The target is the bacterial multidrug resistance operon repressor.

Target sequence: MTEIASSTRLADFLPYLLSVTSNAVSSRVAEAYRARFGLRIAEWRVMAVLGDAGALTQRELTAATLMDKVAVNRACKELEDRGLAARTANEKDGRSHHLELTAEGREMHARIMPLAVEIEARLFEDLSTEERDTFRSLLARVRGAAGDFDSEGLEGGVG

Starting binder sequence: MSEYERDKIIYNKAAELYDKILVDNGALDEEGYLDVLDGDLSEEDKERLDILNEIMDAFEDKYMDF

A model of the two together, with the target as the first chain:
Amino acid sequence: MTEIASSTRLADFLPYLLSVTSNAVSSRVAEAYRARFGLRIAEWRVMAVLGDAGALTQRELTAATLMDKVAVNRACKELEDRGLAARTANEKDGRSHHLELTAEGREMHARIMPLAVEIEARLFEDLSTEERDTFRSLLARVRGAAGDFDSEGLEGGVG
Amino acid sequence: MSEYERDKIIYNKAAELYDKILVDNGALDEEGYLDVLDGDLSEEDKERLDILNEIMDAFEDKYMDF
Repeated sequence: MTEIASSTRLADFLPYLLSVTSNAVSSRVAEAYRARFGLRIAEWRVMAVLGDAGALTQRELTAATLMDKVAVNRACKELEDRGLAARTANEKDGRSHHLELTAEGREMHARIMPLAVEIEARLFEDLSTEERDTFRSLLARVRGAAGDFDSEGLEGGVG
Repeated sequence: MSEYERDKIIYNKAAELYDKILVDNGALDEEGYLDVLDGDLSEEDKERLDILNEIMDAFEDKYMDF
């Protein structure tokens, strides 16, 4: 433990590095979407899902985007206000409405997807394909470890 | 309390107030999803929603987590 403590500086502390890296990446992504399309991340996520899946209810969008209900409501409203999405009747059940991209929305979606690819390519251009695959694997392992730690904490947390 | 935890509390409160305005105006379905956005909102309610949107937008821009 002494060696770990003596070699652990904030600049070398992995949770800190992960946090600052995540913030830097997300800031670049948000800026790019807002600058090019005037879209916020929540709106882009909804557009991406609708472009892939077609018409969906807002409940289905909540599940697909992993966003909370209020965020989905706000994103869907903004897309409707901009004429990028519209409500349609649910053919299977007339009680609920599907949200679907309009023609303008589909055109914008087609332009957004190449931007996502471009951003990833630029962020990771100095990494080989092998390095990117390793990075993905390492992120997944750390995320899994973090989940296991939380579960153990909950077991011991009875008040 | 971390800055994130404090900001998240503010975000959650803004979301709660946002929903309440929509509920009071009959804009949500039984599941709490936006059903109809109409022009029946008072100017006061429109201004309140704008402020709440700004608060929630700032959180979403800062953290990409919502």

All structures and outcomes here come from computational prediction, and none has been tested by experiment.

## Round 1: Asp61Phe

Asp61, in the binder's second helix, forms salt bridges with target Arg34 and Arg40. It would seem that Asp61Phe leaves predicted affinity lower. The ring rests against target Ala30, and binder Asp57 loses its backbone hydrogen bond to Arg40. A small hydrophobic contact is probably poor compensation for charge pairing with arginine.

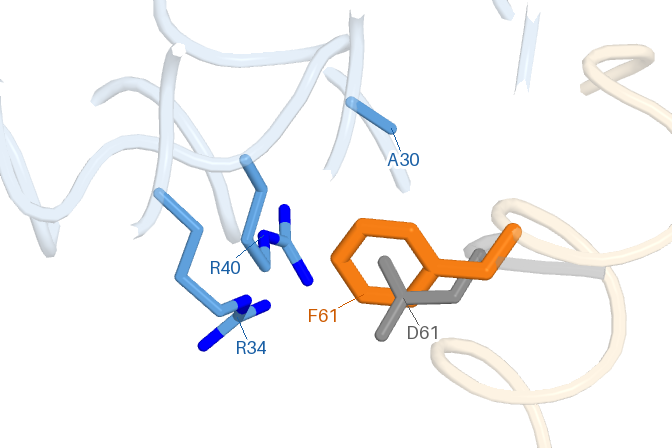
Asp61Phe near target Ala30, Arg34 and Arg40, with the old side chain gray, the new one orange and target residues blue. Each close-up shows one of several predicted models, with close polar atoms joined by dashes; the text goes by what most predictions agree on, which may be fewer bonds.

## Round 2: Tyr11Phe

Tyr11, in the binder's first helix, grazes target Asp68 and Ala71. Bearing Tyr11Phe, the binder is predicted to bind less strongly. Phenylalanine makes no lasting contact, and binder Leu37 comes away from target Lys77. The mutation removes only a hydroxyl, which may help hold this helix near Asp68.

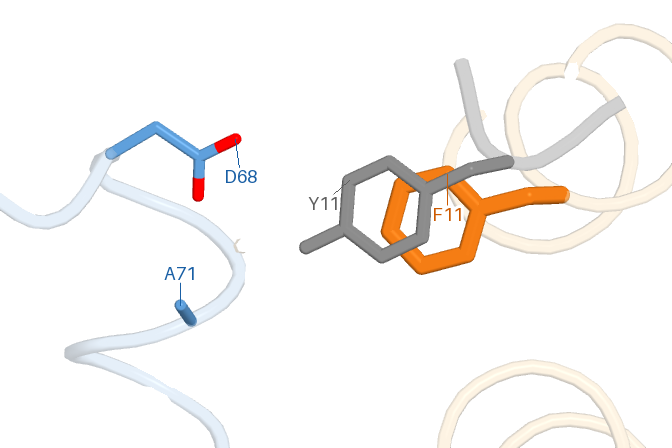
Tyr11Phe with target Asp68 and Ala71.

## Round 3: Asp57Glu

Asp57, in the binder's second helix, lies against target Arg40, hydrogen-bonds to it through the backbone, and forms salt bridges with Arg40 and Arg74. Set against the incumbent, still the starting design, Asp57Glu shows inferior predicted binding. Glutamate keeps the Arg40 contacts but misses Arg74, and binder Asn53 loses its backbone hydrogen bond to Arg74. The longer side chain may unsettle its neighbours in this particular design, though the cause is uncertain.

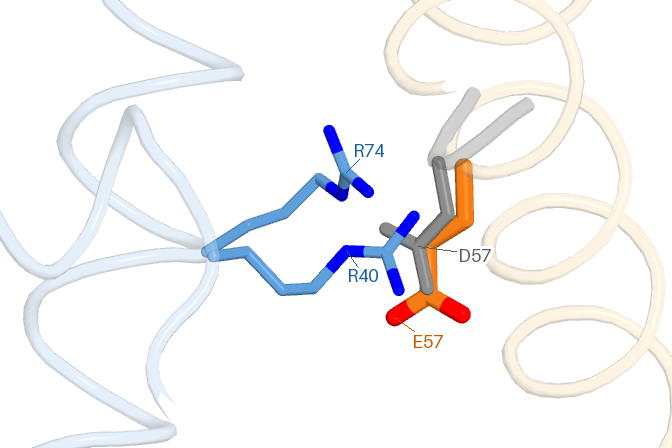
Asp57Glu with target Arg40 and Arg74.

## Round 4: Asp19Thr

Asp19, in the binder's first helix, only brushes target Val70. Under Asp19Thr, interaction with the target is predicted to be favoured, and this variant becomes the incumbent. Threonine touches Val70 just as lightly, so the contacts do not explain the gain. Removing a charge beside a hydrophobic residue may help.

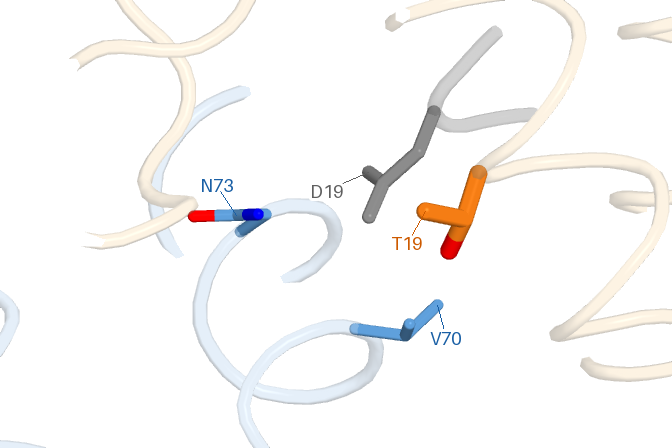
Asp19Thr with target Val70 and Asn73.

## Round 5: Phe66Met

Phe66, the binder's last residue, sits against target Arg45 and Met67. It would seem that Phe66Met leaves predicted affinity about where it was, and the incumbent stays. Methionine only skims target Asn23, suggesting that the ring's contacts add little in this design.

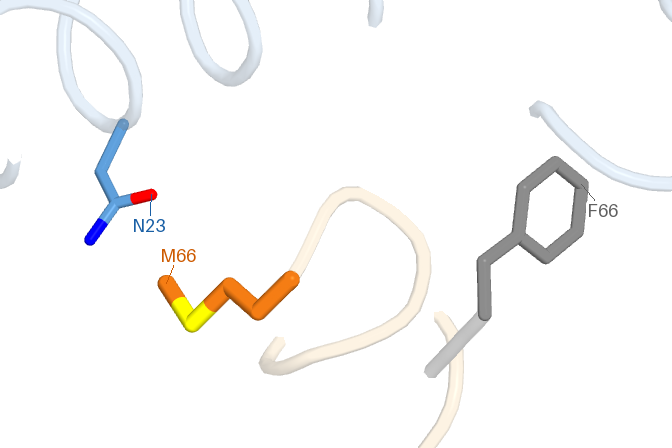
Phe66Met near target Asn23, with the old binder laid onto the new pose.

## Round 6: Tyr18Asp

Tyr18, in the binder's first helix, leans on target Val70 and Arg74. Bearing Tyr18Asp, the binder is expected to bind less strongly. Aspartate hardly reaches Val70 and forms no salt bridge with Arg74. This site probably needs a broad side chain to cover the valine and the arginine, which a short acid cannot do.

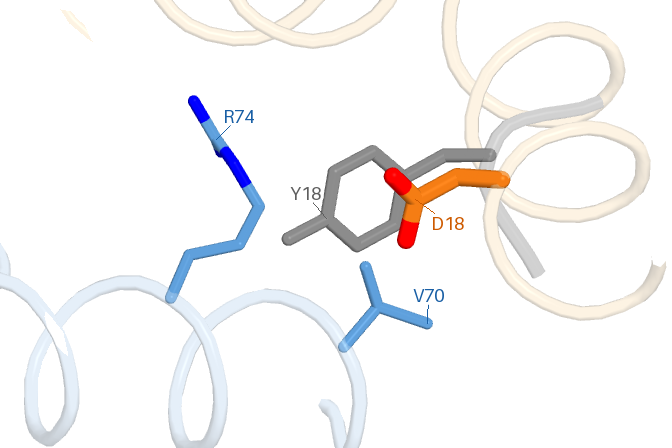
Tyr18Asp with target Val70 and Arg74.

## Round 7: Asp65Val

Asp65, in the binder's C-terminal tail, has only a glancing contact with target Arg45. Compared with the incumbent, Asp65Val shows superior predicted binding, and it is carried forward along with Thr19. Valine nestles against target Asn23 and Ser26 while its backbone hydrogen-bonds to Arg45. A compact nonpolar side chain is easier to bury than a carboxylate, and likely lets the tail settle onto the target.

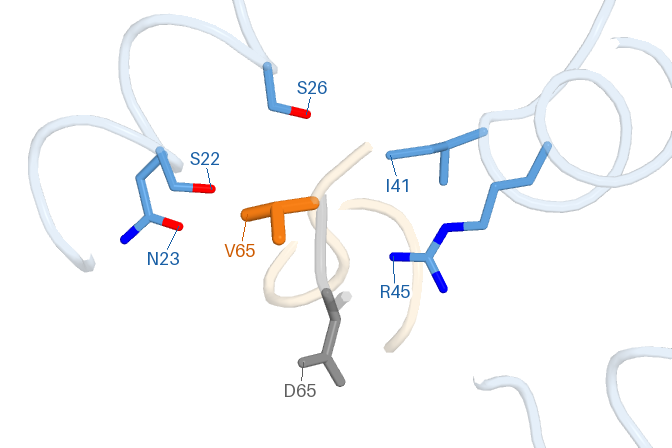
Asp65Val with target Ser22, Asn23, Ser26, Ile41 and Arg45.

## Round 8: Asp57Glu

Asp57Glu returns, now alongside Thr19 and Val65, with binder Asp57 still linking target Arg40 and Arg74. Under this variant, the modelled interaction is essentially unaffected, and the incumbent stays. Glutamate retains its packing and salt bridge with Arg40, but loses the backbone hydrogen bond and the Arg74 pairing, and approaches the like charge of target Glu43. Binder Tyr18 also leaves target Val70. The contacts do not explain why these losses are tolerated, but the contrast with round 3 suggests that the rest of the binder matters.

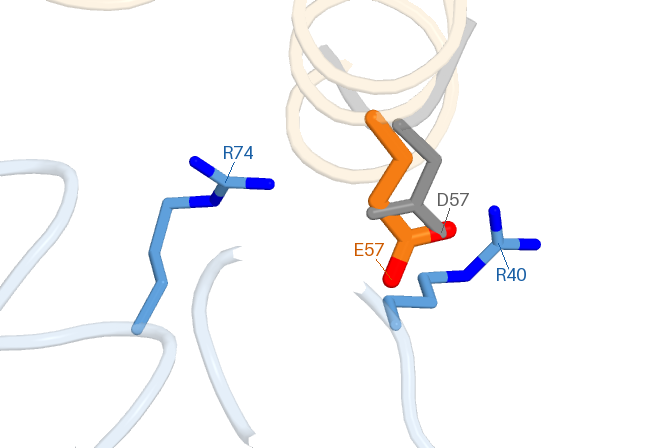
Asp57Glu with target Arg40 and Arg74.

## Round 9: Met64Glu

Met64, in the binder's tail, fits against target Ile41, Ala42, Arg45 and Met67. It would seem that Met64Glu lowers predicted affinity. Glutamate gains a salt bridge to Arg45 but gives up the packing. Despite its arginine, this patch is largely hydrophobic, and covering it is probably worth more than pairing the charge.

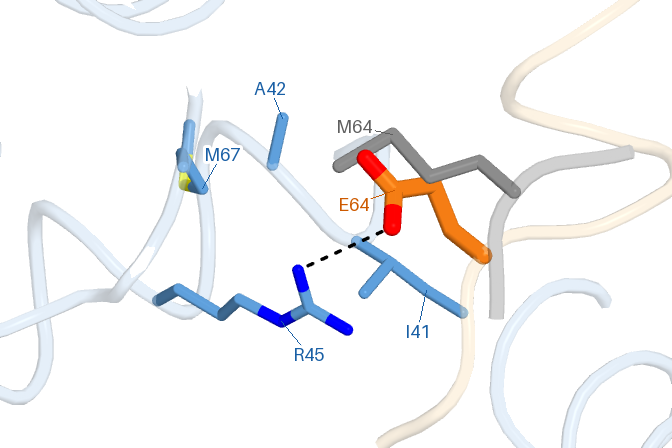
Met64Glu with target Ile41, Ala42, Arg45 and Met67.

## Round 10: Asp61His

In the incumbent, binder Asp61 forms a salt bridge with target Arg40. Bearing Asp61His, the binder is predicted to bind far less strongly. Histidine finds no stable partner on the target. As in round 1, a ring has replaced the carboxylate, which points to a need for negative charge here.

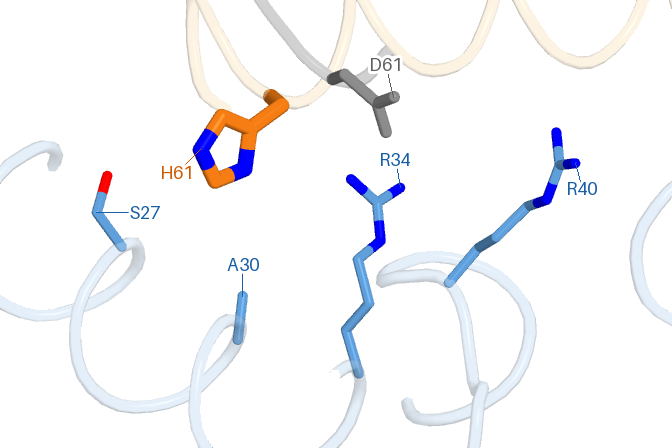
Asp61His with target Ser27, Ala30, Arg34 and Arg40.

## Round 11: Ala15Gly

Ala15, in the binder's first helix, rests on target Val70. Set against the incumbent, Ala15Gly is indistinguishable in predicted binding and is not kept. Glycine scarcely meets Val70, binder Tyr18 also parts from it, and binder Tyr11 loses the hydrogen bond it makes to target Asp68 in the incumbent. These contacts appear dispensable here.

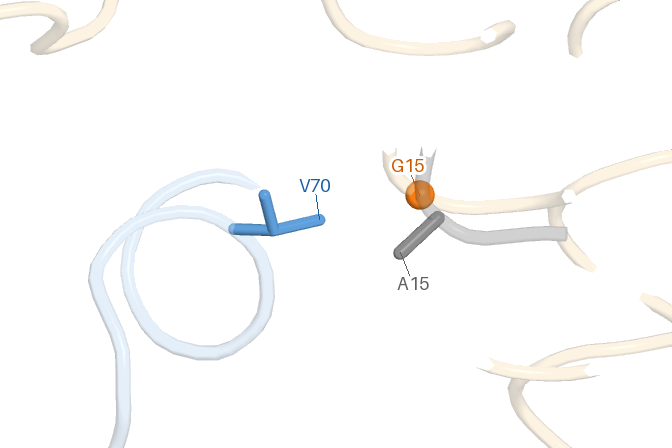
Ala15Gly with target Val70.

## Round 12: Leu34Met

Leu34, in the binder's central loop, lies against target Asn73 and Lys77, and its backbone hydrogen-bonds to Gln58, Asn73 and Arg87. Under Leu34Met, the predicted interaction is much the same, so leucine stays. Methionine preserves all these contacts, probably because it is similarly sized and hydrophobic, and the hydrogen bonds need only the main chain.

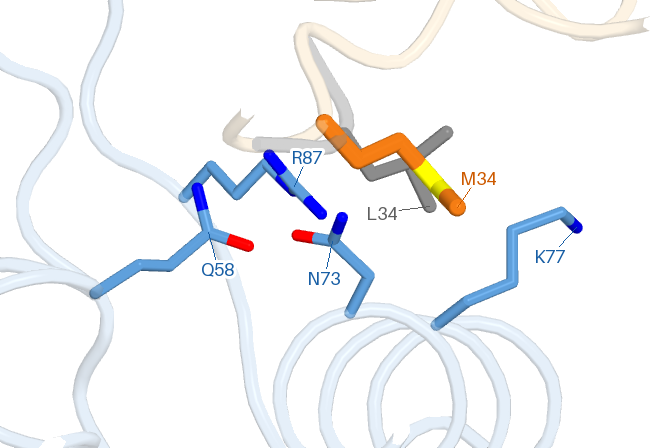
Leu34Met with target Gln58, Asn73, Lys77 and Arg87.

## Round 13: Leu28His

Leu28, in the same binder loop, lightly touches target Asn73. It would seem that Leu28His leaves predicted affinity roughly unchanged, and the incumbent stands. Histidine settles against target Arg95. Binder Tyr18 gains a hydrogen bond to Asn73, while binder Asp29 forms a salt bridge with target Lys69 and Leu34 leans on that lysine. Meanwhile, binder Glu31, Gly32 and Tyr33 lose their hydrogen bonds to target Lys69, Asn73 and Thr62, respectively. Gains and losses plausibly cancel.

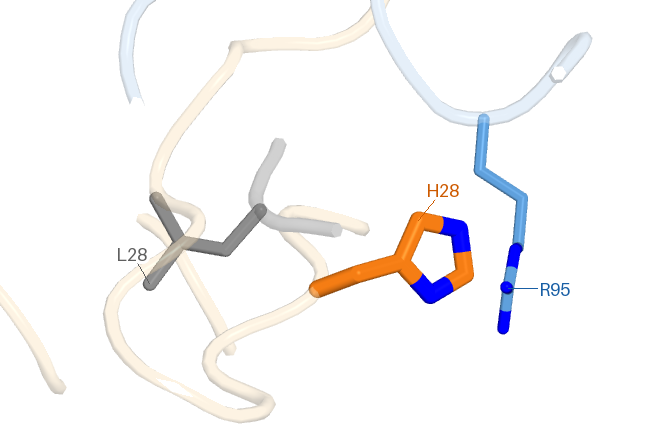
Leu28His near target Arg95, with the old binder laid onto the new pose.

## Round 14: Ala15Val

Binder Ala15 presents its methyl group to target Val70. Bearing Ala15Val, the binder is predicted to bind with about the same strength, and alanine stays. Valine keeps the contact, but binder Met56 loses its own with Val70. Together with the glycine result, this suggests that modest size changes matter little here.

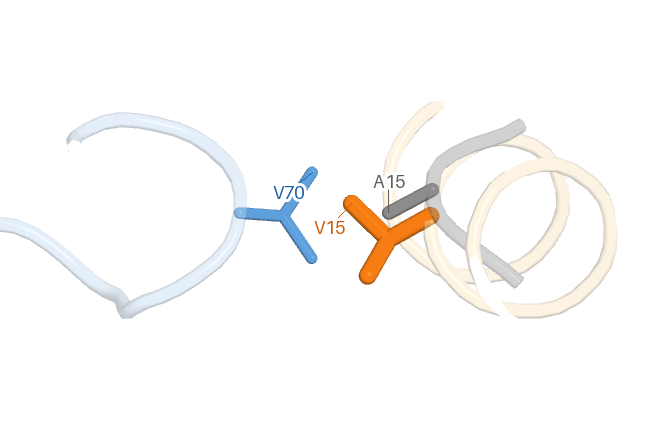
Ala15Val with target Val70.

## Round 15: Ala58Asp

Ala58, in the binder's second helix, is just within reach of target Arg40. Against the incumbent, Ala58Asp shows comparable predicted binding and is not adopted. Aspartate makes no persistent target contact, although binder Glu30 gains a distant salt bridge with target Arg95. An acid near this arginine presumably helps only if positioned to engage it.

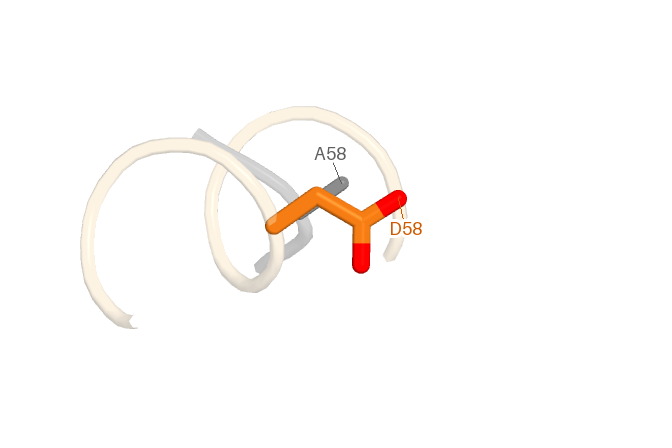
Ala58Asp, with no target residue close enough to be drawn.

## Round 16: Asp57Ala

Binder Asp57 pairs with target Arg40 and Arg74. Under Asp57Ala, the computed interaction is largely unaffected, and the incumbent remains. Alanine still lies against Arg40, but the salt bridges and backbone hydrogen bond disappear, as does binder Tyr18's contact with target Val70. Neighbouring acids on the binder, Glu60 and Asp61, may be enough to satisfy these arginines.

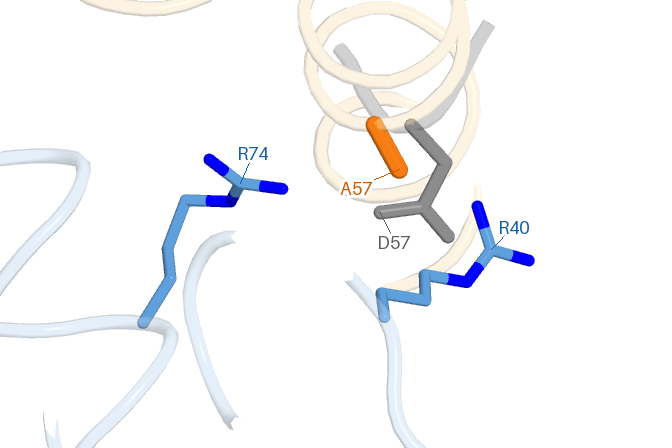
Asp57Ala with target Arg40 and Arg74.

## Round 17: Asp57Asn

Asp57Asn keeps the shape of the binder side chain between target Arg40 and Arg74 while removing its charge. It would seem that predicted affinity stays about where it was, and the mutation is not kept. Asparagine sits against Arg40 and hydrogen-bonds to Arg74. As with alanine, the charge appears optional in this design.

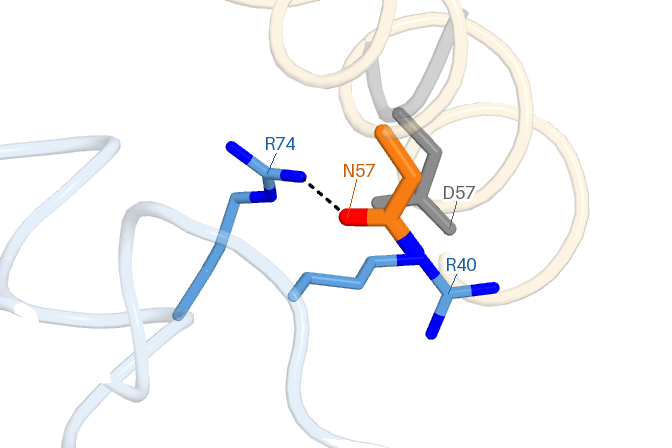
Asp57Asn with target Arg40 and Arg74.

## The best design

The best design carries Asp19Thr and Asp65Val. Its predicted binding is far better than the starting design's, and its interface is modelled with confidence.

Final binder sequence: MSEYERDKIIYNKAAELYTKILVDNGALDEEGYLDVLDGDLSEEDKERLDILNEIMDAFEDKYMVF

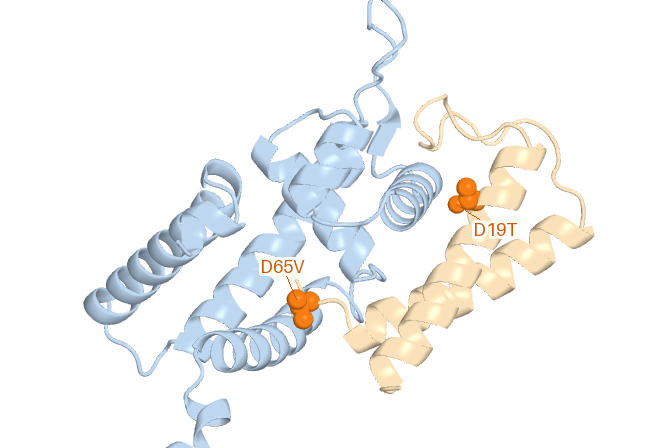
The final complex, with the target pale blue, the binder pale orange and the side chains that differ from the start as orange spheres.

## What the target wants

The predictions favour an acid at binder position 61, facing target Arg40, and a broad aromatic at 18, over target Val70 and Arg74. They prefer tyrosine to phenylalanine at 11, near target Asp68, and threonine to aspartate at 19. In the tail, they favour nonpolar side chains: methionine at 64 against target Ile41, Ala42, Arg45 and Met67, and valine at 65 against Asn23 and Ser26.

Binder residues 31 to 35 supply backbone hydrogen bonds and packing around target Gln58, Lys69, Asn73 and Arg87, with leucine or methionine serving at 34. Binder Asn53, Met56 and Glu60 surround target Arg74, though their importance is untested. Positions 15, 28, 58 and 66 tolerate the replacements tried, as does 57 once Thr19 and Val65 are present.

The predictions argue against rings at 61 and acids at 18, 19, 64 and 65. Although the site is rich in arginine, added negative charge is not predicted to make up for lost packing.